# Side-chain substitutions in a minibinder against a phage tail protein

A leucine near the end of a surface helix marks this site on a phage tail protein, offering a nonpolar side chain beside the open edge of a β-strand. The binder has 82 residues, with a short strand and three helices. All structures and outcomes here are computed by a predictive model, not measured in an assay.

Target sequence: MTAQKGSAFLLKIGDGGQPLAYDTVAGLRTTQLSINGDTVVVTHKESGGWRELLSGAGTRSVSVSAAGIFLGSSAEAKVQSHALAGTIDDYELSFEDGAKLRGRFLVQRLDYAGDFNGERNYTLQLESSGAVLAV

Starting binder: SARRKGGPGAVYLSGFTDERIREVVETLIREMSRRELREFLAAAKRRRREQEKYKEDDPEGYRDFLPVISRMIELLEAYLAQ

Predicted structure:
């Protein structure tokens, strides 16, 4: 249970368009990434810390725990409203190393963690619904 | 079915003050039509009822969730009654 430094990513939400475009709503750092219920250690890895399992068809579910900040009050309110109502929406997780995951997710957990350096910090948990695709 | 009992059905929230809830509601009112707000309100009420299924399994999570969703519903209902 030794904590490792997680991967930073931008959380983006789909705009409902055709084709779907994504708007950035939060800057986050993962604390855990799990595929099909197994935990995938998310660390800084030189040769792509993302396992090919995330790119393969047939991945049953992805669970992401992360912490960070929202980019503005509208983004904050939208994600909070989704968490409250149990709304499943289109998201993209865009990682620092260039990896991107797209899928539909439930915001299953959203906790206000307090203010750090003048920013409201949250922890959240995303649970996939349907396929998660590497882009 | 039973193998999905502990799945993503429950929603967990903590740390939301009344001020934060008001700010969220004010943003929704600014950005959504009255029809959209009524649809969201209906969804929020359904979510509140659905969350009761998890009360015994996670009483702390339910205790944290209920005041937040109930306050949001109250504020939205007051707005829409105008």
């Amino acid at each position: 249970m030794t904590a490792q430094k997680g991967s930073a990513f931008l959380l983006k939400i789909g705009d409902g368009g055709q084709p779907l475009a994504y708007d950035t709503v939060a800057g986050l750092r993962t604390t855990q990434l799990s595929i099909n219920g197994d935990t995938v250690v998310v660390t800084h890895k030189e040769s792509g810390g993302w396992r090919e399992l995330l790119s393969g068809a047939g991945t049953r579910s992805v669970s992401v725990s992360a912490a960070g900040i929202f980019l503005g009050s509208s983004a904050e309110a939208k994600v909070q409203s989704h968490a409250l109502a149990g709304t499943i929406d289109d998201y993209e997780l865009s990682f620092e190393d260039g990896a991107k995951l797209r899928g539909r997710f439930l915001v299953q957990r959203l906790d206000y963690a307090g203010d750090f350096n003048g920013e409201r910090n949250y922890t959240l948990q995303l649970e996939s619904s349907g396929a998660v695709l590497a882009v | 079915s039973a193998r999905r009992k502990g799945g993503p059905g429950a929603v967990y929230l903590s740390g939301f003050t009344d001020e934060r809830i008001r700010e969220v509601v004010e943003t929704l009112i600014r950005e959504m039509s009255r029809r959209e707000l009524r649809e969201f309100l209906a969804a929020a009420k359904r979510r509140r009822r659905e969350q009761e299924k998890y009360k015994e399994d996670d009483p702390e999570g339910y205790r944290d969730f209920l005041p937040v969703i109930s306050r949001m519903i109250e504020l939205l209902e007051a707005y829409l009654a105008q």

In the starting model, binder Y12 and S14 pair through their backbones with target Q108, L110 and Y112. Binder L13, I69 and M72 gather around the leucine, target L84, while the binder's first helix runs past target S74, A77 and S81. Each variant is made from, and compared with, the baseline, meaning the best design so far. All substitutions are in the binder.

## The paired strand and first helix

When Y12→L, S14→R and V24→D are introduced, the predicted complex is far weaker. Beyond their strand pairing, Y12 originally rests against target Q108 and R109, and S14 hydrogen-bonds to target D111; V24, in the first helix, only grazes target Q80. The variant cannot be placed reliably, so disruption of the strand is only a possibility.

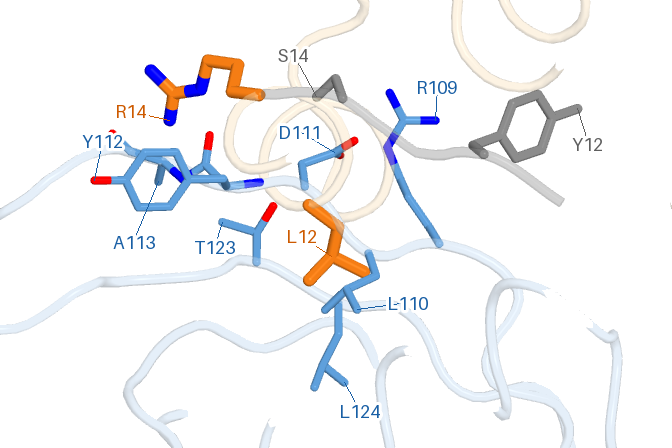
Y12→L and S14→R are overlaid on the baseline pose near target R109, L110, D111 and Y112, with old side chains gray, new ones orange and target residues blue. Each close-up shows one of several predicted models, with close polar atoms joined by dashes; the text follows the consensus of the predictions, so the two can differ.

A10→N, Y12→W and T27→V versus the baseline: weaker predicted binding. The backbone of loop residue A10 normally bonds to target Q108, and T27 in the first helix meets target A77. Tryptophan keeps position 12 aromatic but adds bulk; with no dependable model of the complex, the cause stays open.

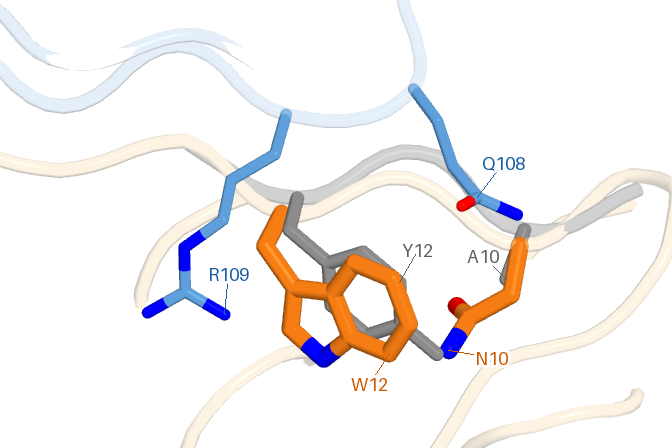
Y12→W and A10→N are shown with target Q108 and R109.

Our model estimates that V24→F with E31→L diminishes binding. Both lie in the first helix, where E31 hydrogen-bonds to target S74. A leucine side chain cannot make that bond, which may contribute, but the new arrangement is uncertain and neither substitution is isolated.

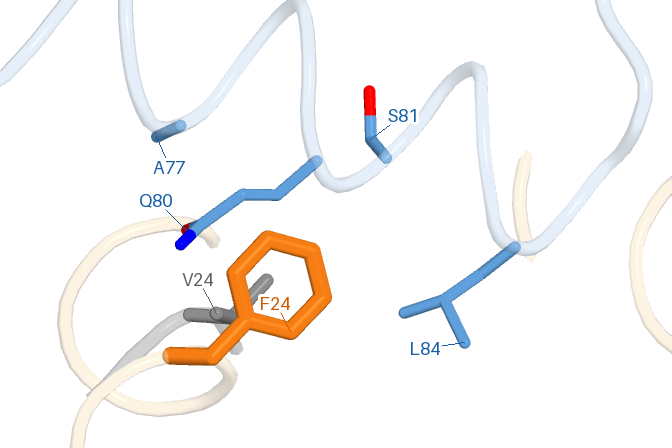
V24→F is shown with target A77, Q80, S81 and L84.

## The leading loop and the helical face

Relative to the baseline, P8→R with A44→L makes the predicted interaction far stronger. Loop position 8 only brushes target L106 and Q108, before and after. In the second helix, A44 has no steady contact, whereas L44 reaches target L84 and A85; binder V68 also settles against target L84. Fuller burial of this nonpolar patch is a plausible explanation, although the two effects are not separated. Both substitutions are carried forward.

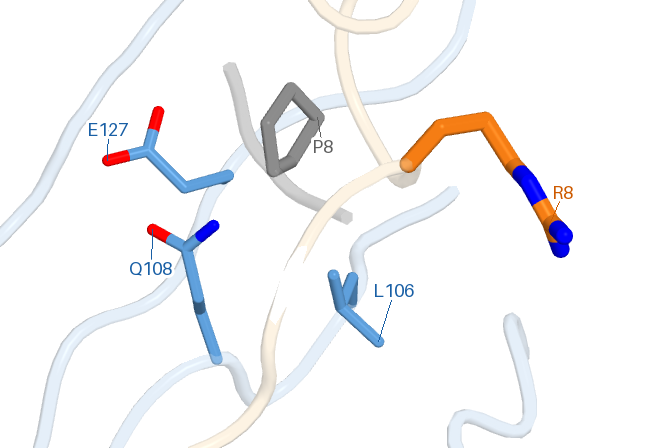
P8→R is shown with target L106, Q108 and E127.

With G7→V and A10→Y in place, the modelled complex is much weaker. In the baseline loop, G7 skims target L106 and A10 makes its backbone bond to target Q108. Larger side chains might restrict this approach to the strand, but no reliable structure shows it.

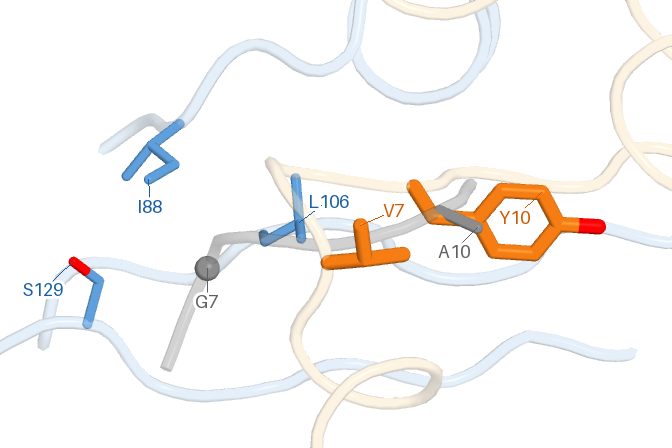
A10→Y and G7→V are shown with target I88, L106 and S129.

S14→A and T27→I versus the baseline: far weaker in the prediction. Alanine lacks the hydroxyl that S14 offers target D111, and isoleucine enlarges the side chain facing target A77. Either could matter, and the variant's position on the target is unresolved.

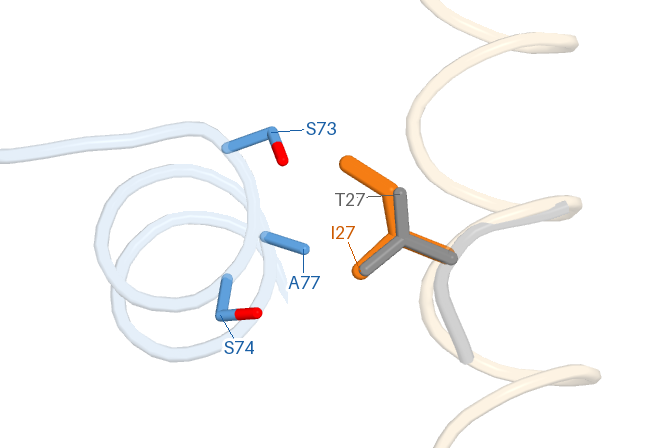
T27→I is overlaid on the baseline pose near target S73, S74 and A77.

The model estimates that V11→T, E31→L and E60→K sharply reduce binding. The binder shifts: loop residue 11 leaves target L106 to contact target Q108 and bond to the backbone of target A83. L31 loses the bond to target S74, and position 60, in the third helix, stays out of contact. Binder F16 and R20 gain target Y112, and binder E23 forms a salt bridge with target R120. These gains apparently fail to offset the losses, which include binder A10's backbone bond and F16's contacts with target Q80 and Y122.

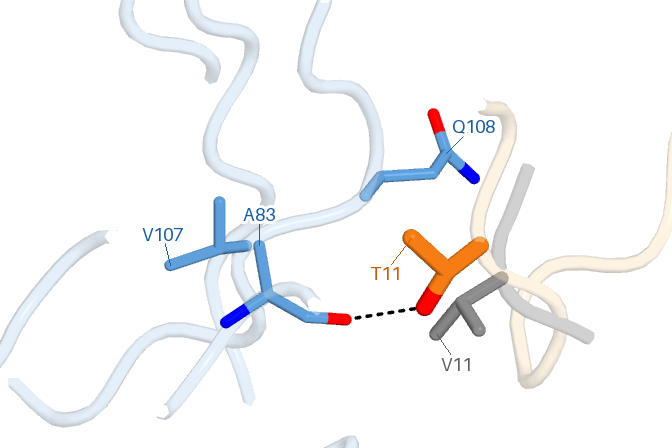
V11→T is shown near target A83, V107 and Q108, with the baseline binder overlaid on the variant's pose.

Compared with the baseline, V24→F, P67→S and Y79→R strengthen the predicted interaction. V24 by now lies against target A77 and Q80, and the larger ring extends that contact to target S81. Positions 67 and 79, in the third helix, have no steady target contact in either design. Binder F16 and R20 gain target Y112, while binder V68 eases away from target L84. All three substitutions are carried forward. The ring may fill the space between helices better, which would point to E31→L or the different background in the earlier V24→F loss.

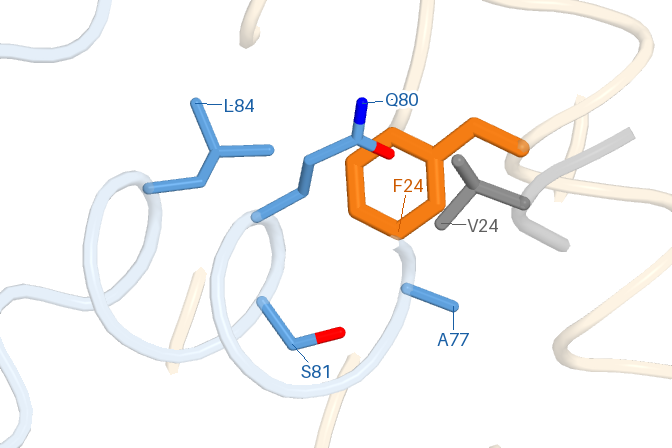
V24→F is shown beside target A77, Q80, S81 and L84.

## The second helix and the loop after the strand

When A10→L, F40→W and V68→A are introduced, the computed complex is far weaker. F40, in the second helix, sits against target S81, and V68 lightly touches target L84. Tryptophan may crowd the helix, or leucine may disturb the loop at target Q108, but the new contacts cannot be assigned.

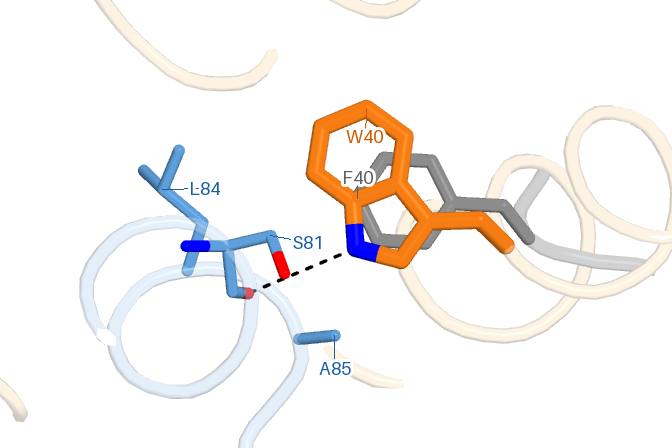
F40→W is shown with target S81, L84 and A85.

A10→I, F16→P and F40→L versus the baseline: much weaker predicted binding. F16, in the loop after the strand, nestles among target Q80, L110, Y112 and Y122. Proline removes that aromatic ring and constrains the backbone, a plausible cost, though no trustworthy complex emerges and the other substitutions may contribute.

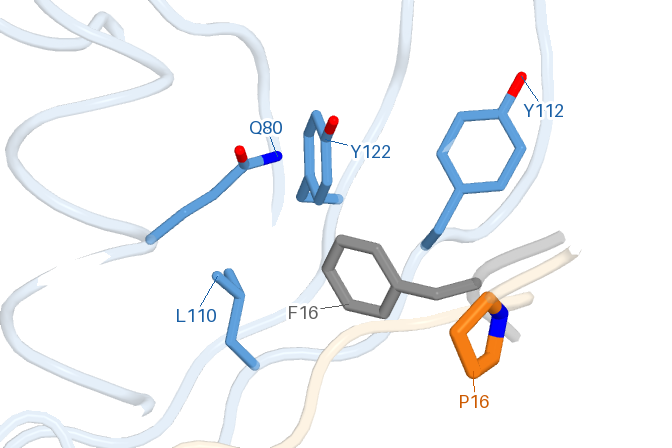
F16→P is overlaid on the baseline pose near target Q80, L110, Y112 and Y122.

Our model estimates that F40→V with R47→P greatly diminishes binding. The original side chains contact target S81 and A85, respectively. Valine has less reach and proline tends to break helices, so the second helix may lose its fit; the binding geometry is undetermined.

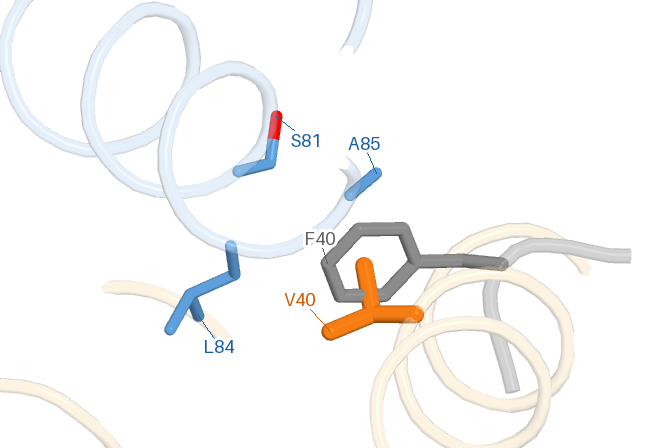
F40→V is shown with target S81, L84 and A85.

Relative to the baseline, G15→F, R20→K and F40→H make the modelled interaction far weaker. Loop residue G15 grazes target Y112, and R20, in the first helix, lies against target Y112 and R120. The loop may need glycine's flexibility, or histidine may be too polar at position 40, but the uncertain placement settles neither idea.

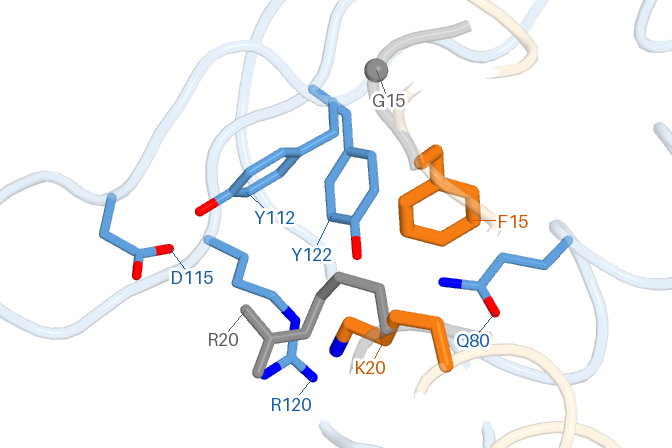
R20→K and G15→F are shown with target Q80, Y112, R120 and Y122.

## The first helix and the strand edge

When F24→H, L28→Y and R30→H are introduced, the predicted complex is far weaker. H24 keeps the ring's contacts and adds hydrogen bonds to target Q80 and S81. Y28 reaches target F70, G72 and A77, where L28 made little contact, and position 30 loses a glancing touch on target S73. Although binder R47 gains target G86, binder V11 leaves target L106 and Q108, and binder L13 leaves target L84. That lost packing may outweigh the additions.

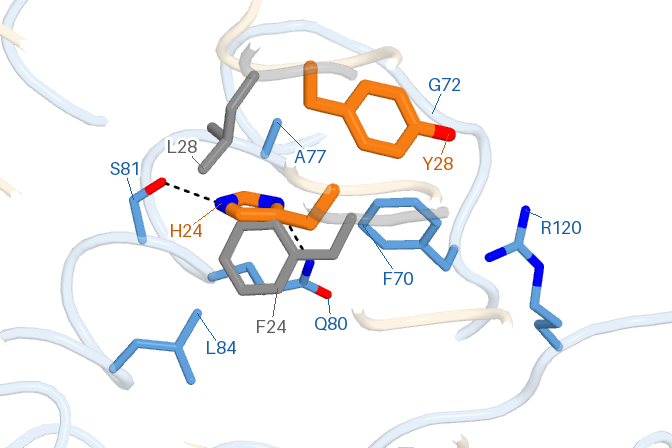
F24→H and L28→Y are shown with target F70, G72, A77, Q80 and S81.

G15→Y, R20→D and F24→Y versus the baseline: far weaker computed binding. Aspartate removes the like-charge pairing of binder R20 with target R120, but also the long side chain lying on target Y112. The tyrosines add bulk to the loop and a hydroxyl near the target helix. No credible pose distinguishes these effects.

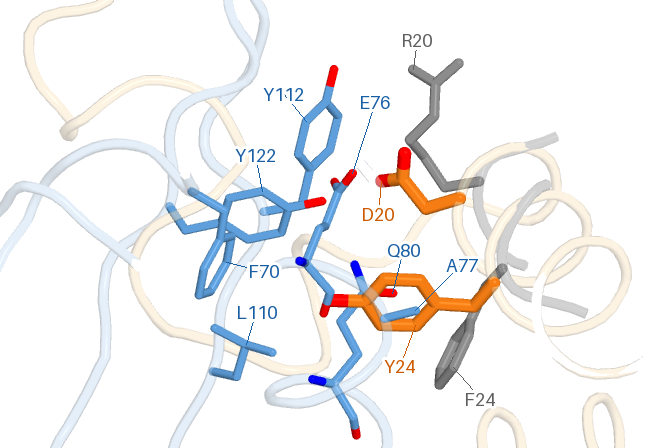
F24→Y and R20→D are overlaid on the baseline pose near target E76, A77, Q80 and Y112.

The model estimates that R20→W with R47→L reduces binding substantially. Flexible, charged side chains beside target Y112 and R120, and beside target A85, give way to hydrophobic ones. These may suit the interface rim poorly, although their contacts are unresolved.

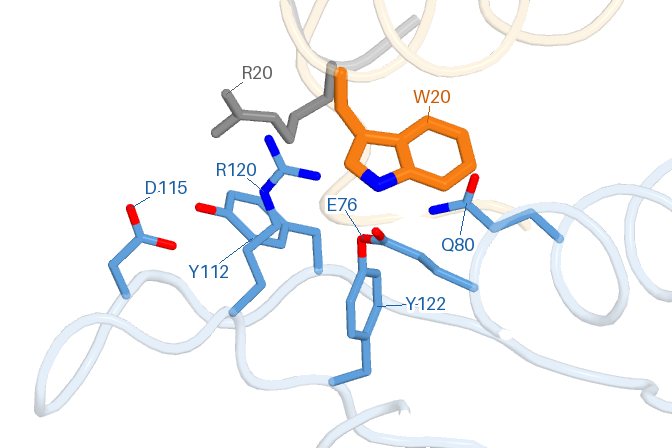
R20→W is overlaid on the baseline pose near target E76, Y112 and R120.

Relative to the baseline, S14→T with S67→R makes the predicted interaction much weaker. T14 keeps the bonds to target D111 and Y112 but loses the backbone pairing with target L110, while position 67 remains out of contact. Binder F24 gains target L84, and binder V11 loses target L106 and Q108. The extra methyl group may distort the strand pairing, though an indirect effect of R67 is possible.

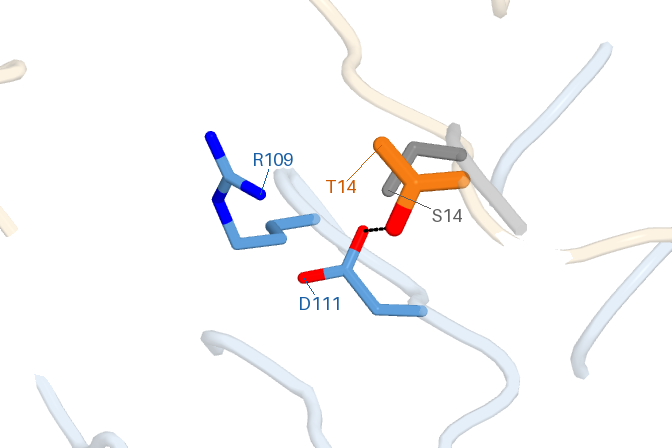
S14→T is shown with target R109 and D111.

With Y12→H and L28→K introduced, the modelled complex is far weaker. H12 preserves the backbone pairing and meets target R109, while K28 hydrogen-bonds to target S81. Binder F24 and R47 also gain contacts, but binder V11, L13 and F16 part from target L106, L84 and Y122, respectively. New contacts again seem a poor exchange for established hydrophobic ones.

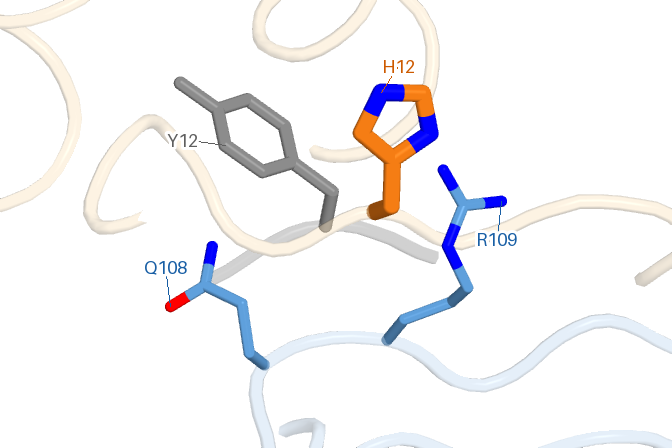
Y12→H is shown with target Q108 and R109.

Y12→V, F24→N and E31→K versus the baseline: far weaker predicted binding. V12 maintains the strand pairing, and N24 bonds to target Q80 but no longer reaches target S81. K31 loses the bond to target S74, and binder V11 leaves target L106. Fresh contacts from binder G9, T27 and R47 apparently do not compensate.

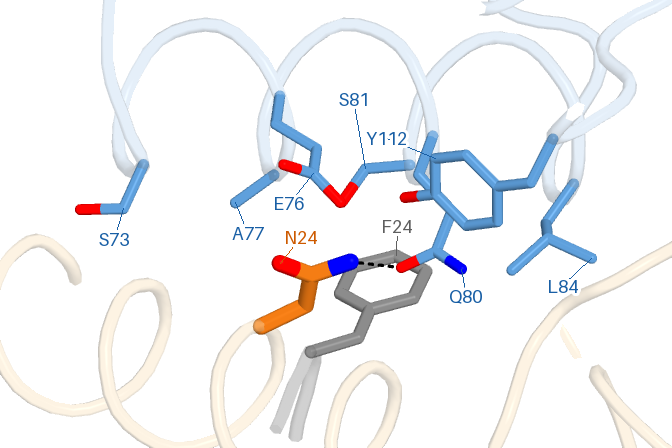
F24→N is shown with target A77, Q80, S81 and L84.

## The whole interface

The best design carries P8→R, V24→F, A44→L, P67→S and Y79→R, and is predicted to bind far better than the start, with a confidently modelled interface.

Final binder: SARRKGGRGAVYLSGFTDERIREFVETLIREMSRRELREFLAALKRRRREQEKYKEDDPEGYRDFLSVISRMIELLEARLAQ

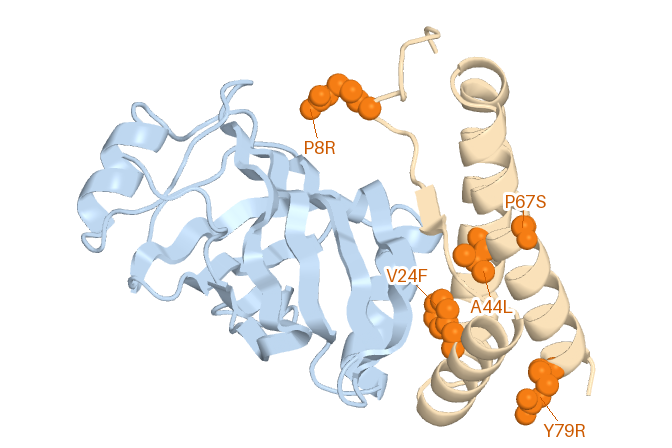
The final complex is shown with the target pale blue, the binder pale orange and the side chains that differ from the start as orange spheres.

The predictions favor a binder that pairs with the target's strand edge and covers the neighboring helix with nonpolar side chains. Because every variant combines substitutions, preferences at single positions are inferences. Along the strand, the favored pattern is a small residue at binder position 10, valine at 11 against target L106, backbone pairing at 12 and 14, and serine at 14 for target D111. Around target L84 and A85, it is aliphatic packing from binder L13, L44, I69 and M72. Phenylalanines suit binder positions 16, 24 and 40, with glutamate at 31 for target S74 and arginines at 20 and 47.

The predictions disfavor variants that enlarge binder loop positions 7, 10 or 15, put proline at 16 or 47, replace F40, or gain hydrogen bonds at the expense of packing on target L84 and L106.